The surface this binder covers joins a helical face to the edge of a neighbouring strand and loop. On the target's helices, L54, A58 and I62 offer greasy patches, interspersed with the acidic residues E55, E63 and E67. Beside them lie R38 and T40 on a strand, and D43 and F46 in a loop. The target is a DUF1508 domain-containing protein from the Rhizobium/Agrobacterium group, and the sequence shown may be only one domain of it.

Target sequence: MSSLSGYETHEGLSVRVEIFQIAGTDHWWLEVIDTNGRLTRWDAPFASEKDAYLEFCATVVIEGMREFTQ

The binder is a nanobody, which reaches its target mainly through three loops, CDR1 to CDR3. Residues are numbered sequentially along each chain.

Starting binder: QVQLVESGGGLVQAGGSLRLSCAVSGRTDSIKIMGWFRQAPGKEREFVAGIRWSSGASYVADSAKGRFTISRDNAKNSVYLQMDSLKPEDTALYYCAARDKSRGYSIFSYKYYKYWGQGTQVTVSS

Co-folded model of the target and the binder:
Amino acid sequence: MSSLSGYETHEGLSVRVEIFQIAGTDHWWLEVIDTNGRLTRWDAPFASEKDAYLEFCATVVIEGMREFTQ
Amino acid sequence: QVQLVESGGGLVQAGGSLRLSCAVSGRTDSIKIMGWFRQAPGKEREFVAGIRWSSGASYVADSAKGRFTISRDNAKNSVYLQMDSLKPEDTALYYCAARDKSRGYSIFSYKYYKYWGQGTQVTVSS
């Protein structure tokens, strides 16, 4: 689990951001879990944990936090 | 069913400005995100900026942050990239792109963008 994982609160909504690597690979996965347990998993991995985190940030800015709670 | 046409490219000296335009036509109700990508010779297409079609919320890549601004004019069905403080490393073929996918698909990856223009060349001389 990356040190960039954690709870993120934006727009008055909270989610759990999980950034992790499968053992033996250099691929990083991004998942976001809302307070009701709804999982958003990205379709493809990222080359770095920073890239995964930037994707989360861009998604919040462009799509908004409510996209995770649908 | 969606067509994108870029314009506004050209030759400019370092420190100069250009404004790129992307005219959007066809069935626009399926578009979620518009983006600008660029491609220098020998490189893959690189995300520059993205904008949510419905709201105008935008994100600019770190390499262009503070220098480039993406915007949308709903009345003209157009998306713009204002490029200021241009550098030689900004030289590239600039593409407008559109996608109908939302969260869970990387905004930065050109592979998730369904519609593309033919590109407009930006050349920045030192």

Structures and effects alike are computed from modelled interfaces; no experiment has tested them. Each candidate is compared with the working design, the best so far.

## Candidate 1: S106T

Q: In the binder's CDR3, S106T adds one methyl group. What does it do to affinity?

A: It is predicted to be strongly deleterious, so the starting binder remains the working design. S106 packs against target F46 and hydrogen-bonds to E55. T106 keeps both contacts and also packs on E55, so the contact list does not explain the loss. The extra bulk may fit poorly here.

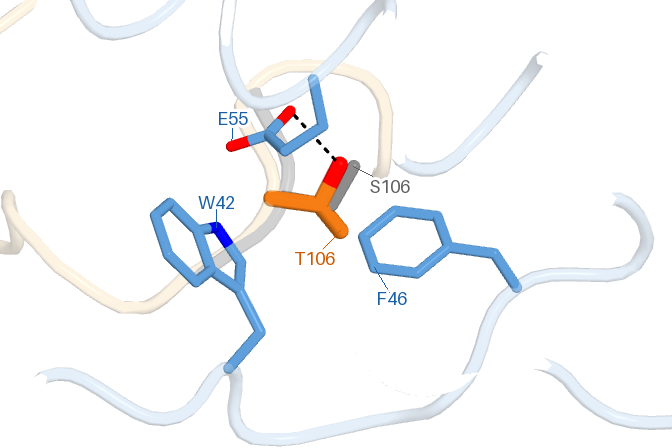
Binder S106T near target W42, F46 and E55, with the old side chain gray, the new one orange and the target's residues blue. The close-ups each come from a single predicted structure, whose polar contacts are dashed; a bond that most other predictions lack is treated as absent in the text.

## Candidate 2: G50L

Q: G50 is in CDR2 and has no side chain. How does a leucine fare there?

A: G50L is predicted to bind more weakly and is not kept. Both residues only graze target I62, so leucine gains little. Elsewhere, binder R52 loses its salt bridge with E67, and R103 loses hydrogen bonds to E63 and E67 while gaining packing on R38. The added size may disturb these neighbours.

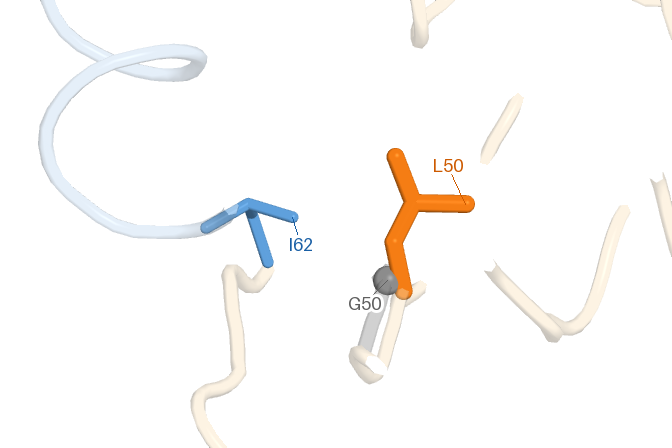
Binder G50L beside target I62.

## Candidate 3: G50N + A57I + S102K

Q: Two substitutions fall in CDR2 and one, S102K, in CDR3. What is their joint effect?

A: Together they are expected to reduce affinity greatly, and the working design stands. The original residues make only slight contacts: G50 with target I62, A57 with V61 and I62, S102 with E63 and E67. The candidate's modelled complex is too uncertain to read new contacts from, so blame cannot be divided among the three.

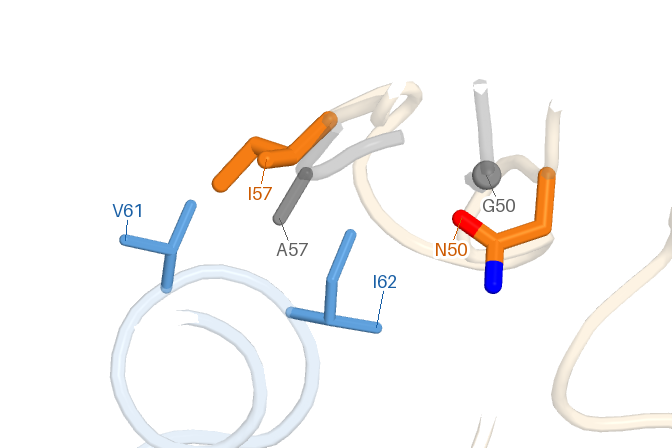
Binder G50N and A57I near target V61 and I62.

## Candidate 4: Y105F

Q: Y105F removes a hydroxyl from a CDR3 tyrosine but keeps the aromatic ring. Does the hydroxyl matter?

A: Apparently not: the substitution is predicted to be neutral, and the working design is unchanged. Both Y105 and F105 pack on target D43, which suggests that the ring supplies what counts. Binder R103 loses its salt bridge with E67 in this model, without a visible penalty.

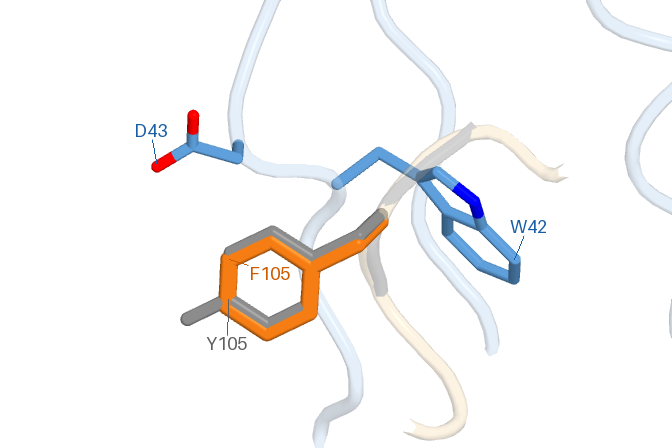
Binder Y105F near target W42 and D43.

## Candidate 5: I51M + G104Y + Y105D

Q: Here a CDR2 isoleucine becomes methionine, while CDR3 gains a tyrosine at 104 and an aspartate at 105. What follows?

A: The trio is predicted to be strongly deleterious and is dropped. Y104 gains packing on target T40 and keeps the backbone pairing with D43, while M51 still only brushes I62. D105, however, replaces ring packing with a negative charge close to D43, and like charges repel. R52 also loses its salt bridge with E67. The charge clash is a plausible contributor, but the three effects are not separated.

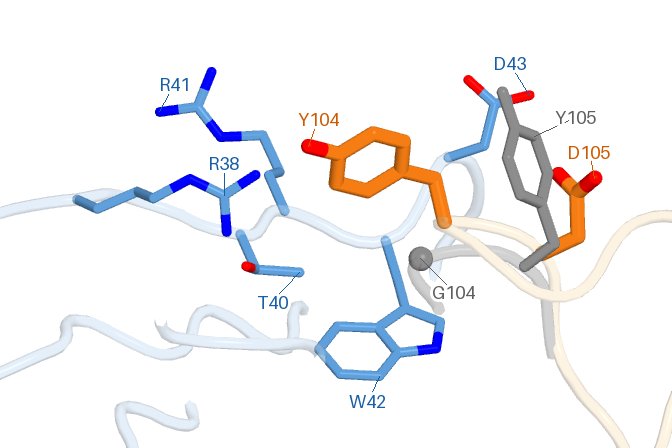
Binder G104Y and Y105D near target R38, T40, R41, W42 and D43.

## Candidate 6: Y59R

Q: Y59 is an aromatic residue in CDR2. Can a long, charged arginine replace it?

A: Y59R is expected to reduce affinity sharply, so Y59 stays. The tyrosine packs on target A58, V61 and I62; the arginine still reaches A58 and I62 but loses V61. A charged side chain is probably a poor match for this greasy patch.

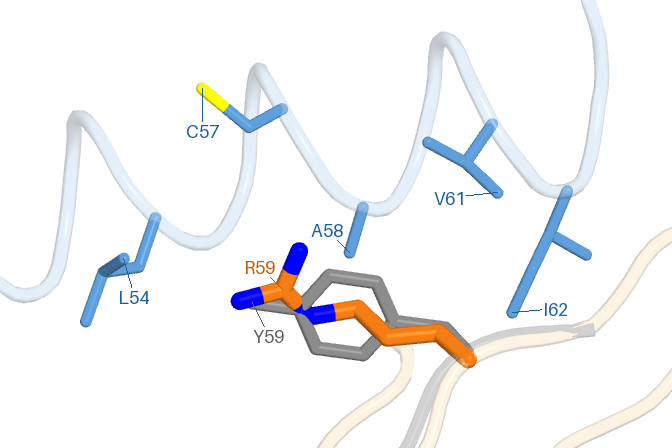
Binder Y59R against target L54, C57, A58, V61 and I62.

## Candidate 7: S106H

Q: Position 106 in CDR3 now receives histidine, larger than serine and able to form hydrogen bonds. Does it help?

A: No, it is predicted to bind much more weakly, and S106 is retained. H106 gains packing on target W42 and A44 and hydrogen bonds with D43, but gives up packing on F46. Its link to E55 now comes from the backbone. Meanwhile, R103 loses contacts with T40, E63 and E67. The larger side chain seems to shift the loop at a net cost.

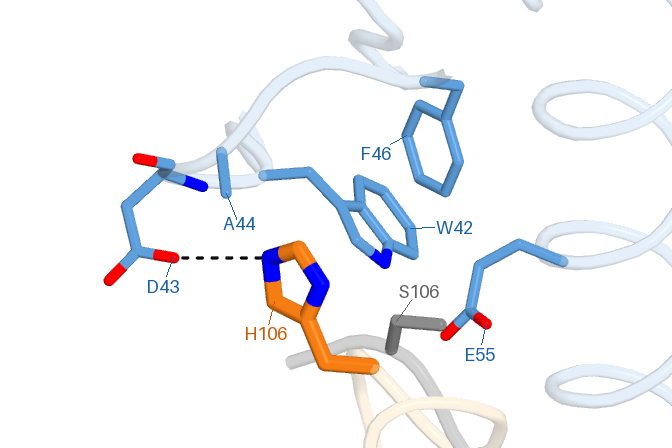
Binder S106H near target W42, D43, A44, F46 and E55.

## Candidate 8: R52T

Q: R52T swaps a long, positively charged CDR2 residue for a short, neutral one. What is the effect?

A: It is predicted to be deleterious, and R52 remains. R52 packs on target I62 and E63, hydrogen-bonds to the backbone of E63 and forms a salt bridge with E67. T52 keeps only a hydrogen bond, to the backbone of I62, while binder I33 and Y59 lose their packing on I62. The shorter side chain probably leaves this area less well filled.

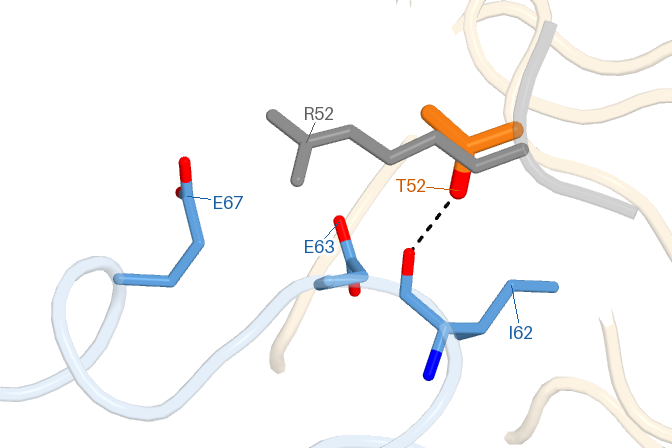
Binder R52T near target I62, E63 and E67.

## Candidate 9: F108Y

Q: F108Y adds a hydroxyl to a CDR3 ring. Is it tolerated?

A: Less well than the phenylalanine: the candidate is predicted to bind more weakly and is not adopted. Both residues pack on target L54, E55 and A58, so the listed contacts do not account for the drop. A polar group placed in a largely greasy site is one possible reason.

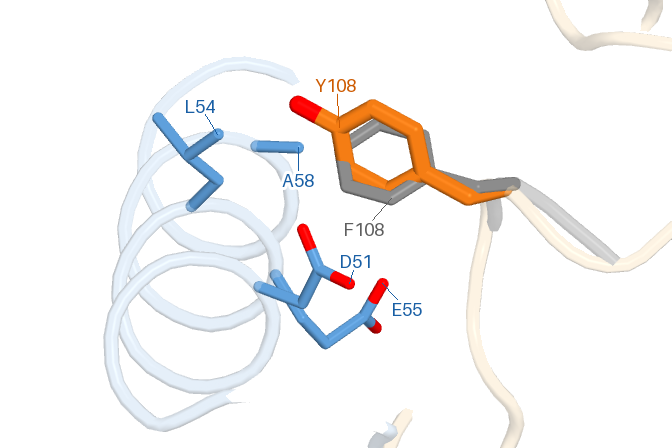
Binder F108Y near target D51, L54, E55 and A58.

## Candidate 10: I51L + Y59K + Y105K

Q: Two tyrosines, one in CDR2 and one in CDR3, become lysines, alongside a mild CDR2 change at 51. Do the new charges pay off?

A: The combination is expected to reduce affinity greatly and is rejected. K105 forms a salt bridge with target D43, and binder K101 gains one with E67. Against that, K59 keeps only I62 from its predecessor's packing, and R52 and R103 both lose salt bridges with E67. The new charges may not repay the lost packing, though the shares are unresolved.

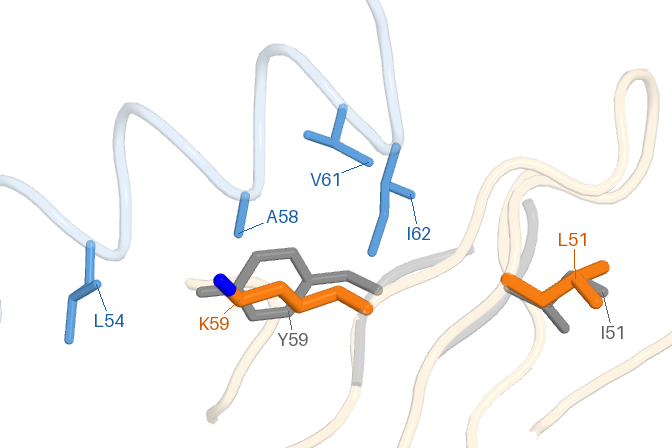
Binder I51L and Y59K near target L54, A58, V61 and I62.

## Candidate 11: Y59F + S106K + F108Q

Q: Y59F is a mild CDR2 change, while S106K and F108Q bring polar side chains to CDR3. What is the combined result?

A: It is predicted to be strongly deleterious, so all three original residues stay. They pack on the helix and F46, and S106 also hydrogen-bonds to E55. The new complex is not modelled reliably enough to say which contacts survive, and Y59F cannot be judged from this mixture.

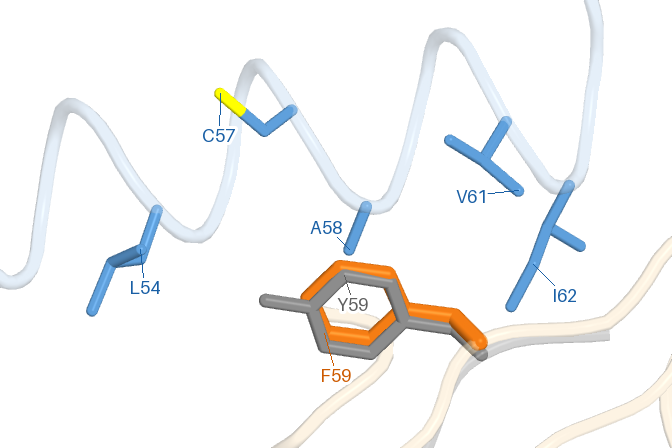
Binder Y59F near target L54, C57, A58, V61 and I62.

## Candidate 12: I33V + G104D + S106R

Q: A CDR1 isoleucine is trimmed to valine, while CDR3 receives an acid and a base. How does the set perform?

A: It is predicted to bind far more weakly, and the working design holds. Originally I33 packs on target I62, G104 pairs with D43 through its backbone, and S106 contacts F46 and E55. No dependable pose shows what replaces these contacts, so the cause stays open.

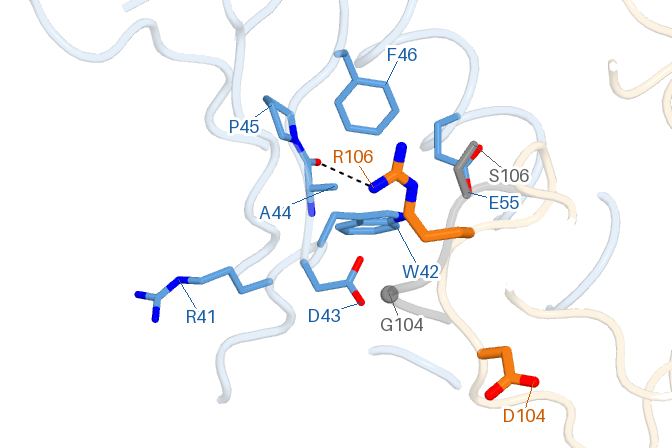
Binder G104D and S106R near target R41, W42, D43, A44, P45, F46 and E55.

## Candidate 13: R52N + K101H + F108L

Q: This set shortens a CDR2 arginine, turns a CDR3 lysine into histidine and replaces a CDR3 ring with leucine. Does it help or harm?

A: It is predicted to be beneficial, and all three substitutions enter the working design. N52 gives up the E67 salt bridge but packs on target I62 and hydrogen-bonds to its backbone. H101 gains packing and a hydrogen bond with E67. L108 keeps the contacts with L54, E55 and A58, and its backbone now hydrogen-bonds to E55. Compact side chains may suit the site, but the credit belongs to the set.

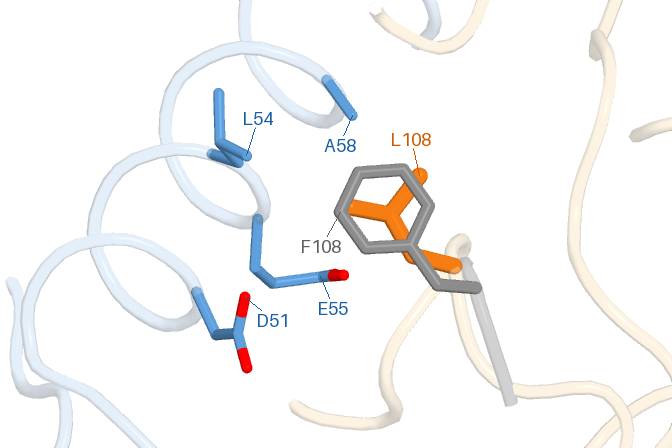
Binder F108L near target D51, L54, E55 and A58.

## Candidate 14: K32R + G104R + L108D

Q: K32R keeps a positive charge in CDR1, while CDR3 gains an arginine at 104 and an aspartate at 108. What happens?

A: The trio is predicted to be strongly deleterious and is discarded. K32 had no steady target contact, G104 paired with D43, and L108 packed on L54, E55 and A58. The new pose is unreliable, but an acid at 108 would sit poorly beside greasy residues and the acidic E55. That remains an inference about one member of a set.

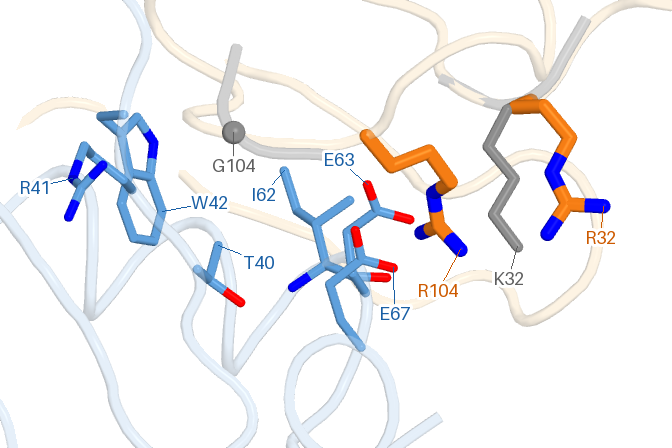
Binder K32R and G104R, laid onto the earlier design's pose, near target T40, R41, W42, I62, E63 and E67.

## Candidate 15: K32R

Q: Now K32R stands alone in CDR1, exchanging one positive side chain for another. Does it matter?

A: Yes, it is expected to enhance affinity, and R32 joins the working design. Where K32 made no lasting contact, R32 packs on target E63 and forms a salt bridge with it, at the price of I33's packing on E63. Opposite charges plausibly explain the gain.

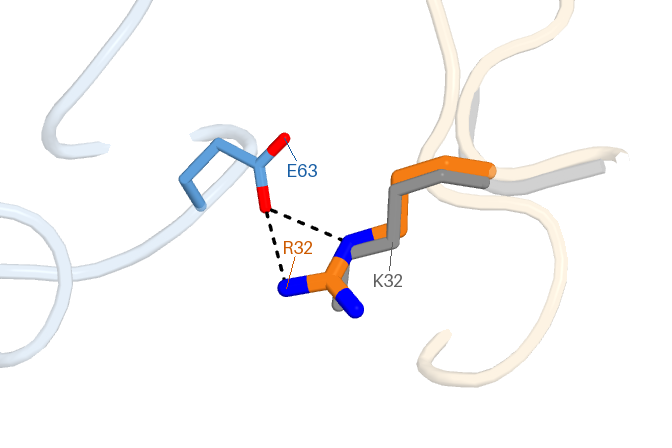
Binder K32R beside target E63.

## Candidate 16: S106R

Q: S106R places a long, positive side chain in CDR3, near target E55. Is that charge useful?

A: It is predicted to be strongly deleterious by itself, and S106 stays. R106 packs on target A44, F46 and E55 and hydrogen-bonds to the backbone of A44 and P45, but the hydrogen bond to E55 goes. R32 gains a salt bridge with E67, while H101 loses its contacts there. As with threonine and histidine, size is the likely problem.

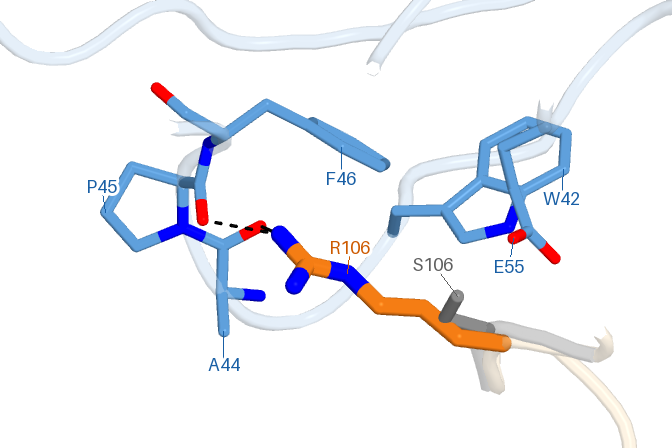
Binder S106R near target W42, A44, P45, F46 and E55.

## Candidate 17: G50E + S55M + H101K

Q: Two CDR2 substitutions, G50E and S55M, join H101K in CDR3. Where does affinity go?

A: It falls: the set is predicted to bind more weakly and is not carried forward. E50 packs on target I62, M55 finds no steady contact, and K101 exchanges histidine's contacts with E67 for a salt bridge. R32 loses its packing on E63. An acid at 50 lies near an acidic surface, which may hurt, but no single substitution can be blamed.

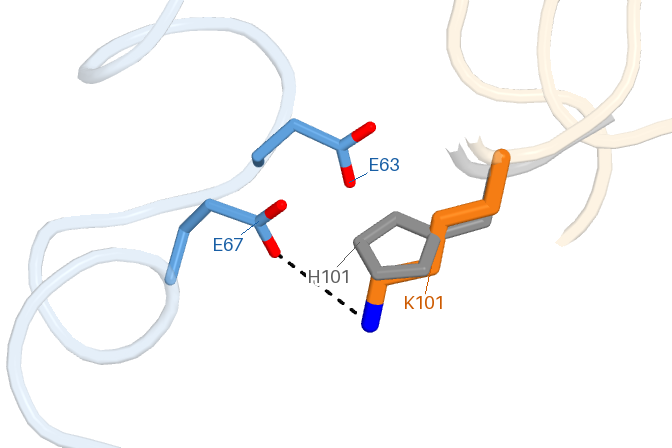
Binder H101K near target E63 and E67.

## The final working design

The best design carries K32R, R52N, K101H and F108L, and is predicted to bind far more tightly than the starting binder.

Final binder: QVQLVESGGGLVQAGGSLRLSCAVSGRTDSIRIMGWFRQAPGKEREFVAGINWSSGASYVADSAKGRFTISRDNAKNSVYLQMDSLKPEDTALYYCAARDHSRGYSILSYKYYKYWGQGTQVTVSS

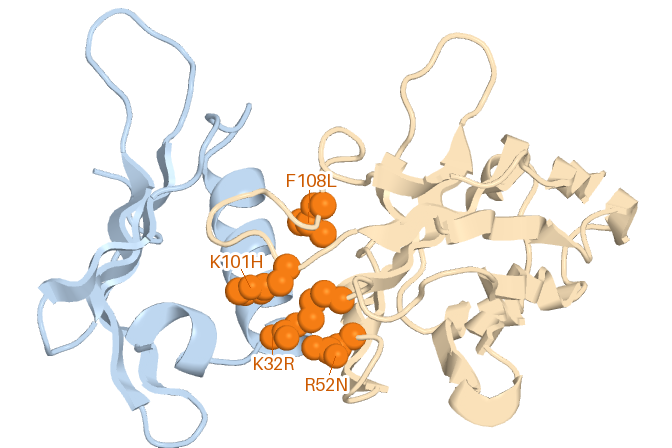
The whole final complex, with the target pale blue, the binder pale orange and the side chains that differ from the start shown as orange spheres.

## What this target wants from a binder

The predictions favor a greasy core with polar and charged contacts around it. At the core, position 108 wants a hydrophobic side chain without a polar group: tyrosine is predicted to be worse than phenylalanine, and leucine appears in the improved set. Y59 should stay aromatic, since arginine costs much; phenylalanine remains untested alone. I33 and I107 also pack on the helix, but neither has been tested alone.

Around the core, the acidic residues E63 and E67 reward well-placed partners. R32 is the clearest case, because it was isolated. N52 and H101 came in together, so their separate worth is unknown, but T52 alone is predicted to be harmful. R103 contacts this edge throughout and was never varied.

Near the loop, position 106 wants small serine: threonine, histidine and arginine are each predicted to be strongly deleterious. Position 105 accepts tyrosine or phenylalanine equally, while aspartate and lysine appear only in failing sets. G104 is best left alone, though its replacements were never tested singly. G50 also looks best unchanged, as leucine alone weakens predicted binding.

Above all, avoid bulk at 106, charge at 59 and the assumption that a new salt bridge guarantees a gain.